# Substitutions in a minibinder against a cyclic nucleotide-binding domain

The target is a cyclic nucleotide-binding domain-containing protein from Methylococcaceae, possibly one domain of it: MHIDLFKNTDSVETFPAGTAIFSEGEDSDGLMYVLLEGEVEVFVGGKPVNLIGPGEFLGEIGLIDRGPRSATAIATMDSKLAPINEKRFQFLVRQTPNFALAVMRSMAERLRLPRD

The starting design is a helical minibinder of 68 residues: DRRRRLARELADELDRAVDDYAADGDPRRFLRQMARIRDRMWRLGGEDLSEEVRGSRAFRRLRALLRQ

This is the structural model for those sequences.
């Protein structure tokens, strides 16, 4: 999937190193994210469980279920992310037929643990 | 033991998710099912649980589904 689809949008958000994109237990506002630049680490119960690199997705549960976030996502370096709400997700699925498959592939890769 | 039982439960959930997506192609339901499996693996099992699920028939089926 081309992350270039997201680079020229007004919705790109910048997160300085060490800041949280979202925290475990927060009510979700229905957003998932694409990482455009930088690196994000994911924690569950305070324990690191994954690292997210450019072109990858995070926060998928927040889009799908509006309950509390199940993980904390922290930028490990200055990072730029594109938020995706449900309307934009539906639009991308219709306009970019392989978008849903790309998200599914990203999630399937997350069933592998970090090599460390 | 408990870890093997949990791995089998997650593999069964993955099998059902693949079956459901093959039946109607609903990406929202599939992503929801995948997210739940991933979160449980991250929360409860770490490396060992992930390795057992990745060795399952369900995971091979998932990989085949996504090759297209």
């Amino acid at each position: 999937m081309h992350i270039d689809l997201f680079k020229n949008t007004d919705s790109v958000e910048t997160f300085p190193a060490g800041t949280a994109i979202f925290s475990e237990g927060e009510d979700s506002d229905g957003l998932m994210y694409v990482l455009l630049e930088g690196e994000v680490e994911v924690f569950v119960g305070g324990k690191p469980v994954n690292l997210i690199g450019p072109g990858e997705f995070l926060g998928e549960i927040g889009l799908i279920d509006r309950g509390p976030r199940s993980a904390t996502a922290i930028a490990t370096m200055d990072s730029k992310l594109a938020p995706i709400n449900e309307k934009r997700f539906q639009f991308l699925v219709r306009q970019t037929p392989n978008f849903a498959l790309a998200v599914m592939r990203s999630m399937a890769e997350r069933l592998r643990l970090p090599r460390d | 033991d408990r870890r093997r039982r949990l791995a089998r439960e997650l593999a069964d959930e993955l099998d059902r998710a693949v079956d459901d997506y093959a039946a109607d192609g609903d990406p929202r339901r599939f992503l929801r099912q995948m997210a739940r499996i991933r979160d449980r693996m991250w929360r409860l099992g770490g490396e060992d649980l992930s390795e057992e699920v990745r060795g399952s028939r369900a995971f091979r089926r998932l990989r085949a589904l996504l090759r297209q």

The site takes in target helices around I61, F89 and M104, along with nearby strands, loops and the C-terminal tail. All structures and effects described here are computer predictions, not measurements.

Each mutant is built on and compared with the working design, the best so far. At first this is the starting design, which cannot be placed reliably on the target.

## 1. A35W and S50M

Binder A35 lies in helix 2 and S50 in helix 3, and neither has known contacts. The mutant ranks lower. Its position on the target is still uncertain, so no contact explains the result, and both substitutions are dropped.

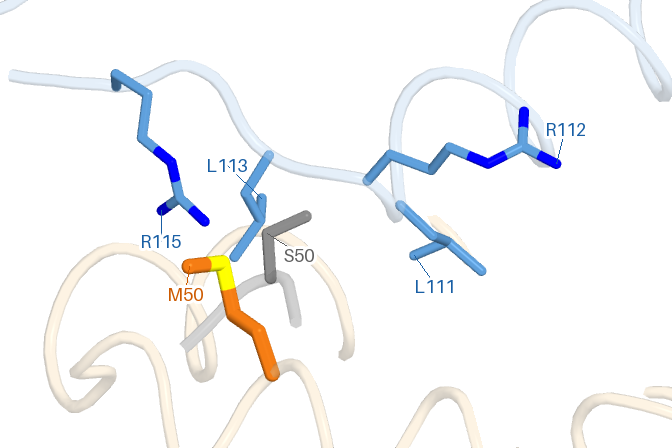
S50M near target L111, R112, L113 and R115, with the old side chain gray, the new one orange and target residues blue. Throughout, dashed lines are the polar contacts of just the one model drawn; the description keeps to bonds found in a majority of the models.

## 2. R28L and F30L

Both positions are in binder helix 2, again without known partners. Predicted affinity increases greatly, and this becomes the working design.

The binder now adopts a defined pose, with L28 against target F89 and Q90 and L30 against target M104. Leucine probably suits this largely nonpolar surface, though the two substitutions cannot be credited separately.

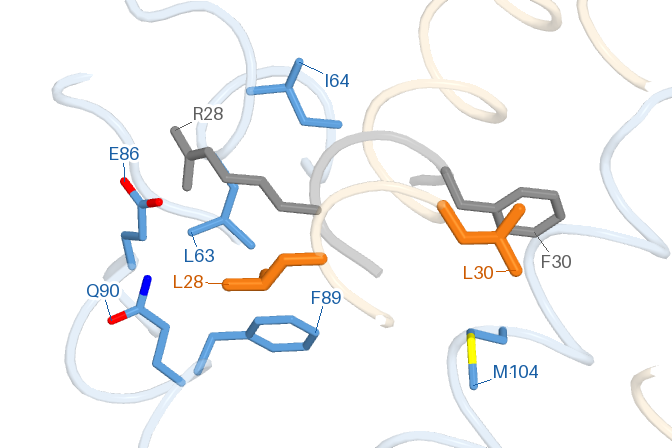
R28L and F30L with target F89, Q90 and M104.

## 3. R38Y and E47V

In binder helix 2, R38 forms a salt bridge with target E60 and touches L111 and the like-charged R110. Binder E47, in helix 3, rests on target L113. The mutant comes out behind in the prediction and is discarded.

Y38 contacts target I61, R110 and L111 but loses the salt bridge, while V47 has no lasting partner. Binder P27 and L31 also lose target M104 and M107, respectively, so disturbed packing along helix 2 may contribute.

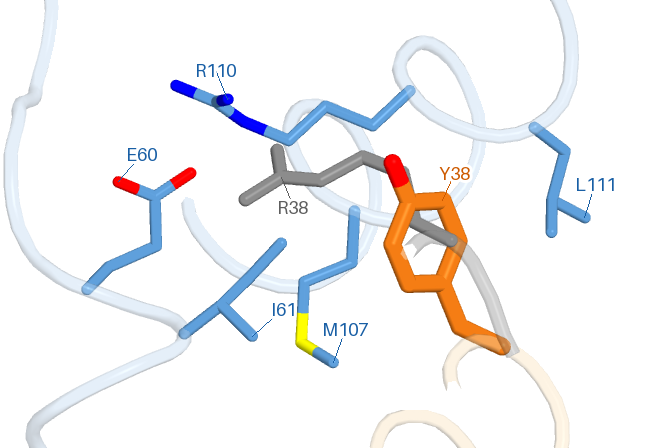
R38Y with target E60, I61, R110 and L111.

## 4. M34L and M41I

These methionines belong to binder helix 2: M34 touches target M104 and M107, and M41 touches target L111 and R112. The result is a predicted loss, and both methionines stay.

L34 keeps only M107, while I41 meets target L111 and L113. A shorter, branched side chain may fit less well at 34, but neither substitution is tested alone.

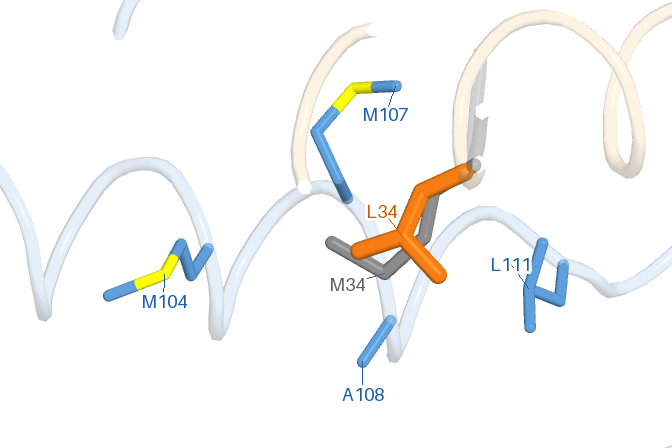
M34L with target M104, M107, A108 and L111.

## 5. A35V and M41L

Binder A35 only grazes target E60, I61, I64 and M107, while M41, further along helix 2, lies against target L111 and R112. Predicted affinity decreases, so the working design stands.

V35 packs against target I64, D65 and M107, but L41 only brushes L111, and binder I37 loses that residue. Valine may crowd a spot suited to alanine, and it is also a poorer helix former.

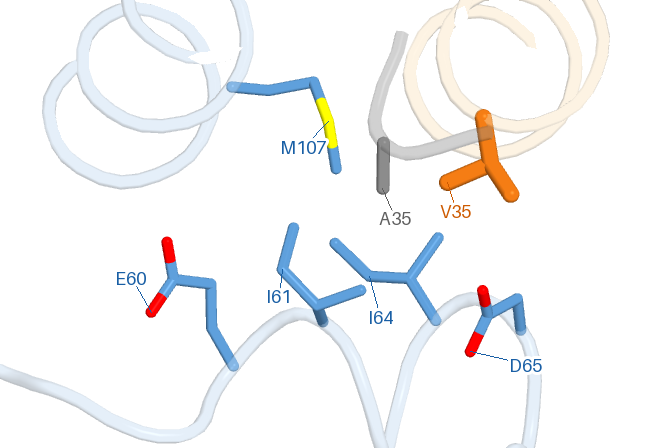
A35V with target I61, I64, D65 and M107.

## 6. R38K and F59Q

Binder R38 pairs with target E60, while F59, in helix 4, covers target A108 and L111. This mutant ranks lower and is set aside.

K38 touches target I61 and L111 but makes no salt bridge despite its charge. Q59 hydrogen-bonds to the target A108 backbone and still touches L111, which binder I37 and R54 both lose. The new bond may not repay the loss of an aromatic ring over this nonpolar patch.

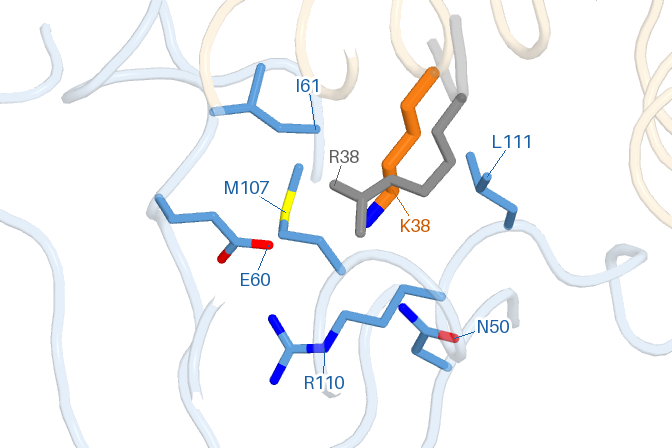
R38K with target E60, I61, R110 and L111.

## 7. G45I and F59L

G45, at the end of binder helix 2, has no consistent target partner; F59 sits on target A108 and L111. A large predicted loss follows, and neither substitution is kept.

The complex no longer has a reliable pose. Glycine often lets a helix end with backbone angles that isoleucine cannot easily adopt, so the fold may suffer. Losing the ring at 59 could also matter.

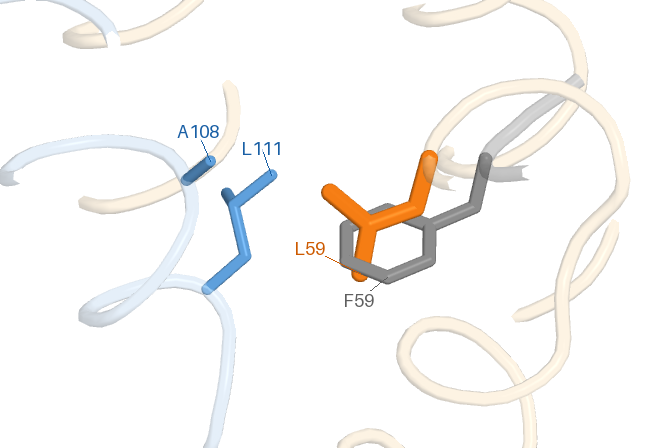
F59L with target A108 and L111.

## 8. L30D and R32Q

In binder helix 2, L30 contacts target M104, while R32 touches target I64 and forms a salt bridge with E86. The mutant comes out far behind in the prediction and is dropped.

The binder cannot be placed with confidence. Putting a charged aspartate against methionine is the likelier cause, since burying a charge is costly, although R32Q removes a charge pair at the same time.

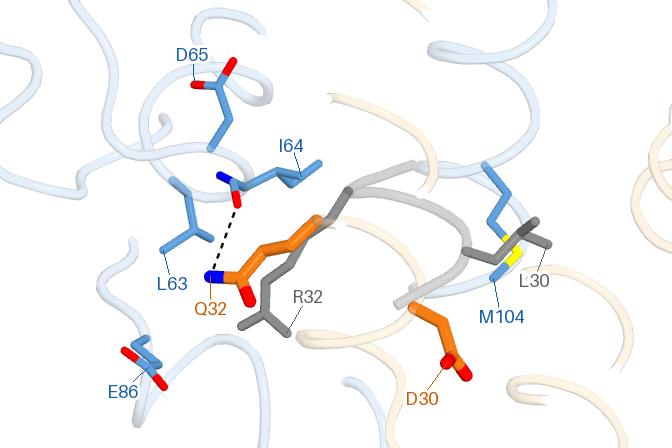
R32Q and L30D with target I64, E86 and M104.

## 9. G46D and L66A

Binder G46, in the loop after helix 2, lightly touches target L113. Binder L66, in helix 4, packs against target L101, M104 and R105, and its backbone hydrogen-bonds to R105. Predicted affinity decreases sharply, leaving the working design in place.

No dependable pose remains. Alanine probably cannot fill the space that leucine occupies, and aspartate may also strain the loop.

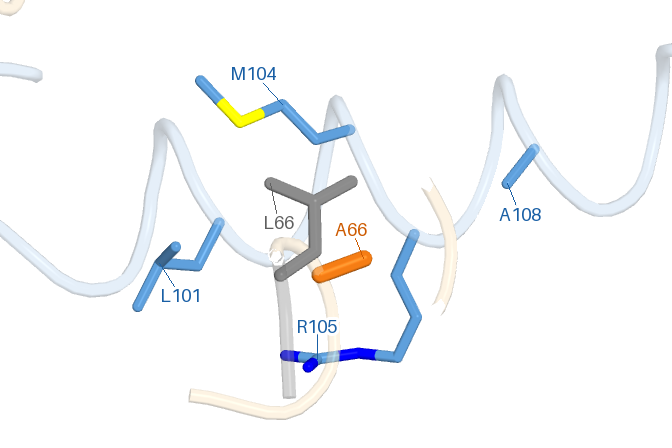
L66A with target L101, M104, R105 and A108.

## 10. D39R

Binder D39, in helix 2, makes only glancing contact with target I61 and S70. The mutant ranks higher and becomes the working design.

R39 forms a salt bridge with target D65, and binder L31 and R38 gain target I64 and I61, respectively. A few contacts elsewhere disappear, including binder M34 with target M104. This lone substitution earns the credit, most likely because it replaces a negative charge near D65 with a long, positive side chain.

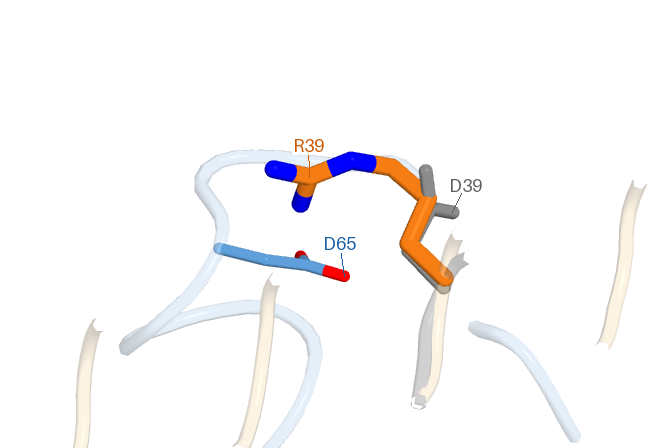
D39R with target D65, the old binder overlaid on the new pose.

## 11. Y21L and R54E

Y21, in binder helix 1, touches target M104, and R54, in helix 3, touches target L111. The pair brings a large predicted loss and is discarded.

L21 still reaches M104, and salt bridges appear from binder E54 to target R112 and from binder D26 to target R94. However, E54 no longer packs against L111, and binder P27 loses target A100 and M104. The new charge pairs apparently do not compensate for that packing.

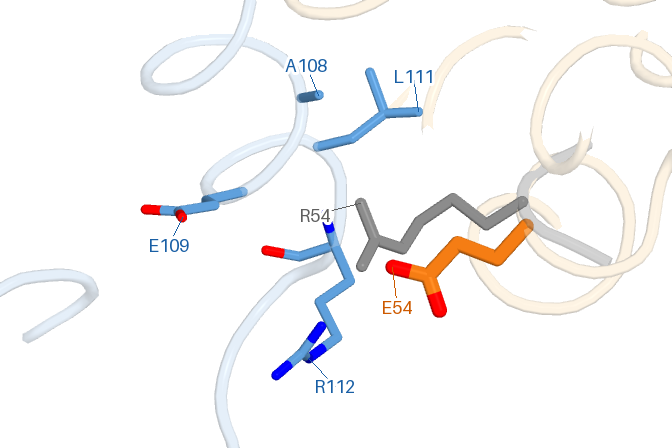
R54E with target L111 and R112.

## 12. Q33R

Binder Q33 is in helix 2 but has no persistent target contact. Predicted affinity is essentially unchanged, and Q33 stays.

R33 finds no partner either, as expected if this position faces solvent. Binder R39 adds packing against target I61 and D65, without evident benefit.

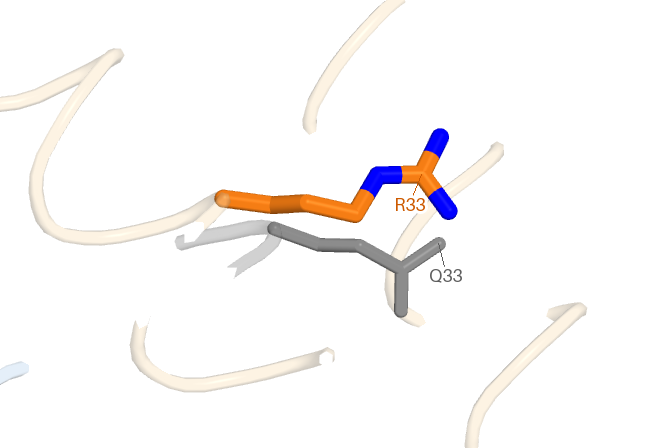
Q33R, with no target residue close enough to be drawn.

## 13. R38H and R54T

Binder R38 now touches target I61 and L111 and hydrogen-bonds to the R110 backbone; binder R54 rests on target L111. The mutant comes out ahead in the prediction, and both substitutions are carried forward.

H38 preserves those interactions and adds packing against target R110, while T54 touches both L111 and R112. Removing positive charge near two target arginines may help. Neutrality alone is probably insufficient, since the Y38 mutant ranks lower; histidine also keeps the backbone hydrogen bond.

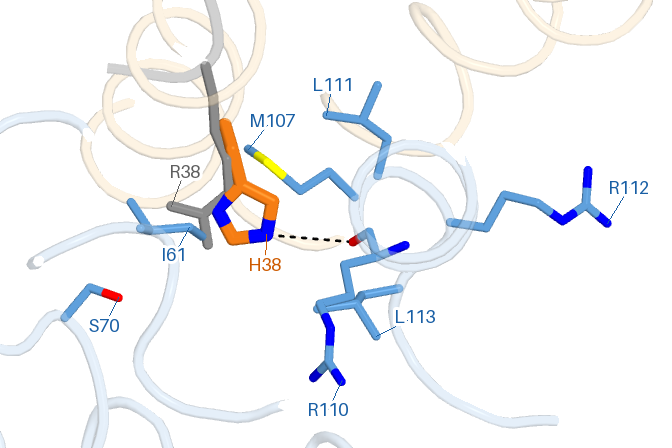
R38H with target I61, R110 and L111.

## 14. L31I and R32Y

In binder helix 2, L31 nestles among target I64, F89, V93, V103, M104 and M107, while R32 touches I64. The mutant ranks about level with the working design and is not adopted.

I31 keeps all those partners except I64. Y32 touches I64 and hydrogen-bonds to target E86 and Q90. Meanwhile, binder H38 trades target I61 and R110 packing for contacts with L113 and R115, so gains and losses may cancel.

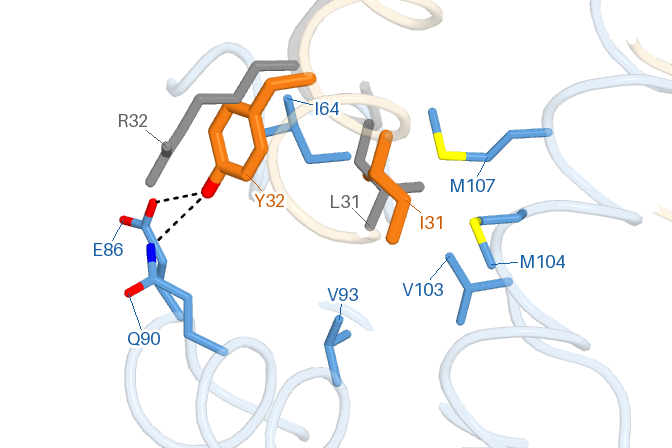
L31I and R32Y with target I64, E86, Q90, V93 and M107.

## 15. M41I and F59Y

Binder M41 contacts target L111, and binder F59 lies against target A108, L111 and R112. Predicted affinity increases, making this the working design.

I41 only skims target L111 and L113. Y59 retains the ring's packing and adds hydrogen bonds to target R112 and the A108 backbone, while binder W42 gains a hydrogen bond to target E24. Tyrosine is the more plausible source of the predicted gain, as M41I also appears in a lower-ranking mutant, but it is not tested alone.

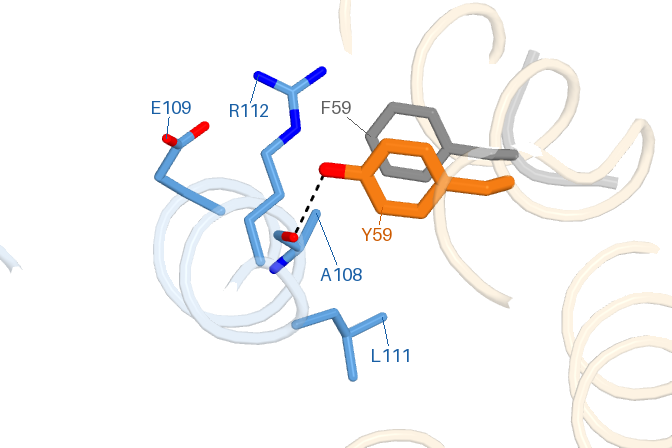
F59Y with target A108, L111 and R112.

## 16. E47A and R63Y

Binder E47, in helix 3, forms a salt bridge with target K47 and touches P114 and R115. Binder R63, in helix 4, pairs with target E109 but sits near the like-charged R112. There is no clear predicted gain or loss, so the working design stays.

A47 just grazes target L113 and P114, and Y63 has no stable partner. Both salt bridges vanish, suggesting that they contribute little overall.

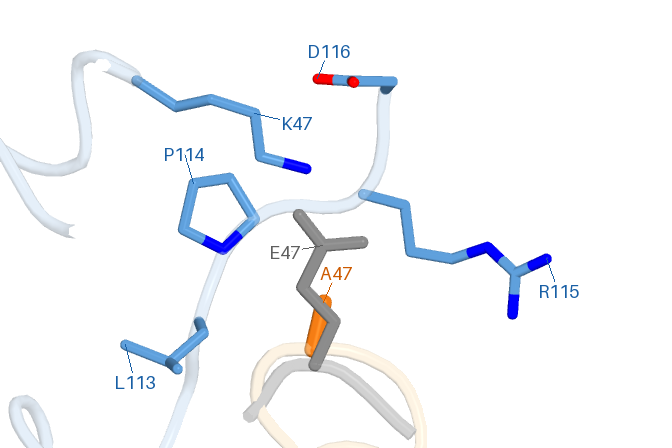
E47A with target K47, P114 and R115.

## The final design

The best design is mutant 15, which carries R28L, F30L, R38H, D39R, M41I, R54T and F59Y. It ranks far higher than the start and has a confidently predicted interface.

Its sequence is: DRRRRLARELADELDRAVDDYAADGDPLRLLRQMARIHRRIWRLGGEDLSEEVTGSRAYRRLRALLRQ

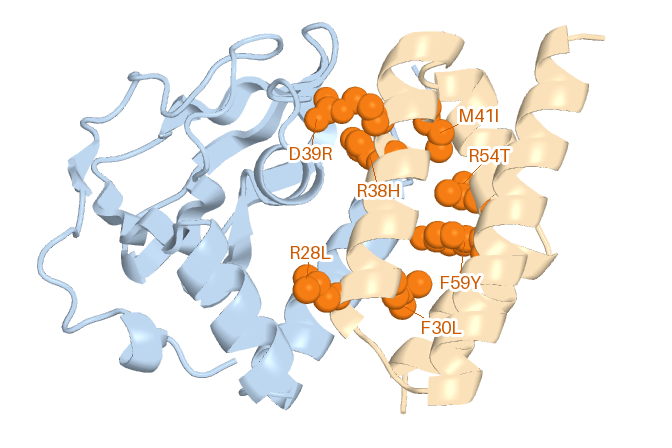
The whole final complex, with the target pale blue, the binder pale orange and side chains that differ from the start as orange spheres.

## What this target wants from a binder

The predictions favor nonpolar coverage of the target surface around V93, L101, M104 and M107. Binder Y21, P27, L28, L30, L31, M34 and L66 supply it, with a small alanine at 35 beside target I64.

Around that core, they favor specific polar partners. Binder R39 pairs with target D65, H38 bonds to the target R110 backbone, and W42 reaches target E24 and S70. Near target L111 and R112, binder T54 offers a small neutral side chain, and Y59 combines aromatic packing with hydrogen bonding.

The predictions argue against aspartate at binder position 30, larger residues at 35, losing the ring at 59, shrinking L66 and replacing G45 or G46, although each of these is tested only alongside another substitution. Binder positions 33, 47 and 63 appear more tolerant. A new salt bridge is favored at 39, but charge pairs gained at the expense of nonpolar packing are best avoided.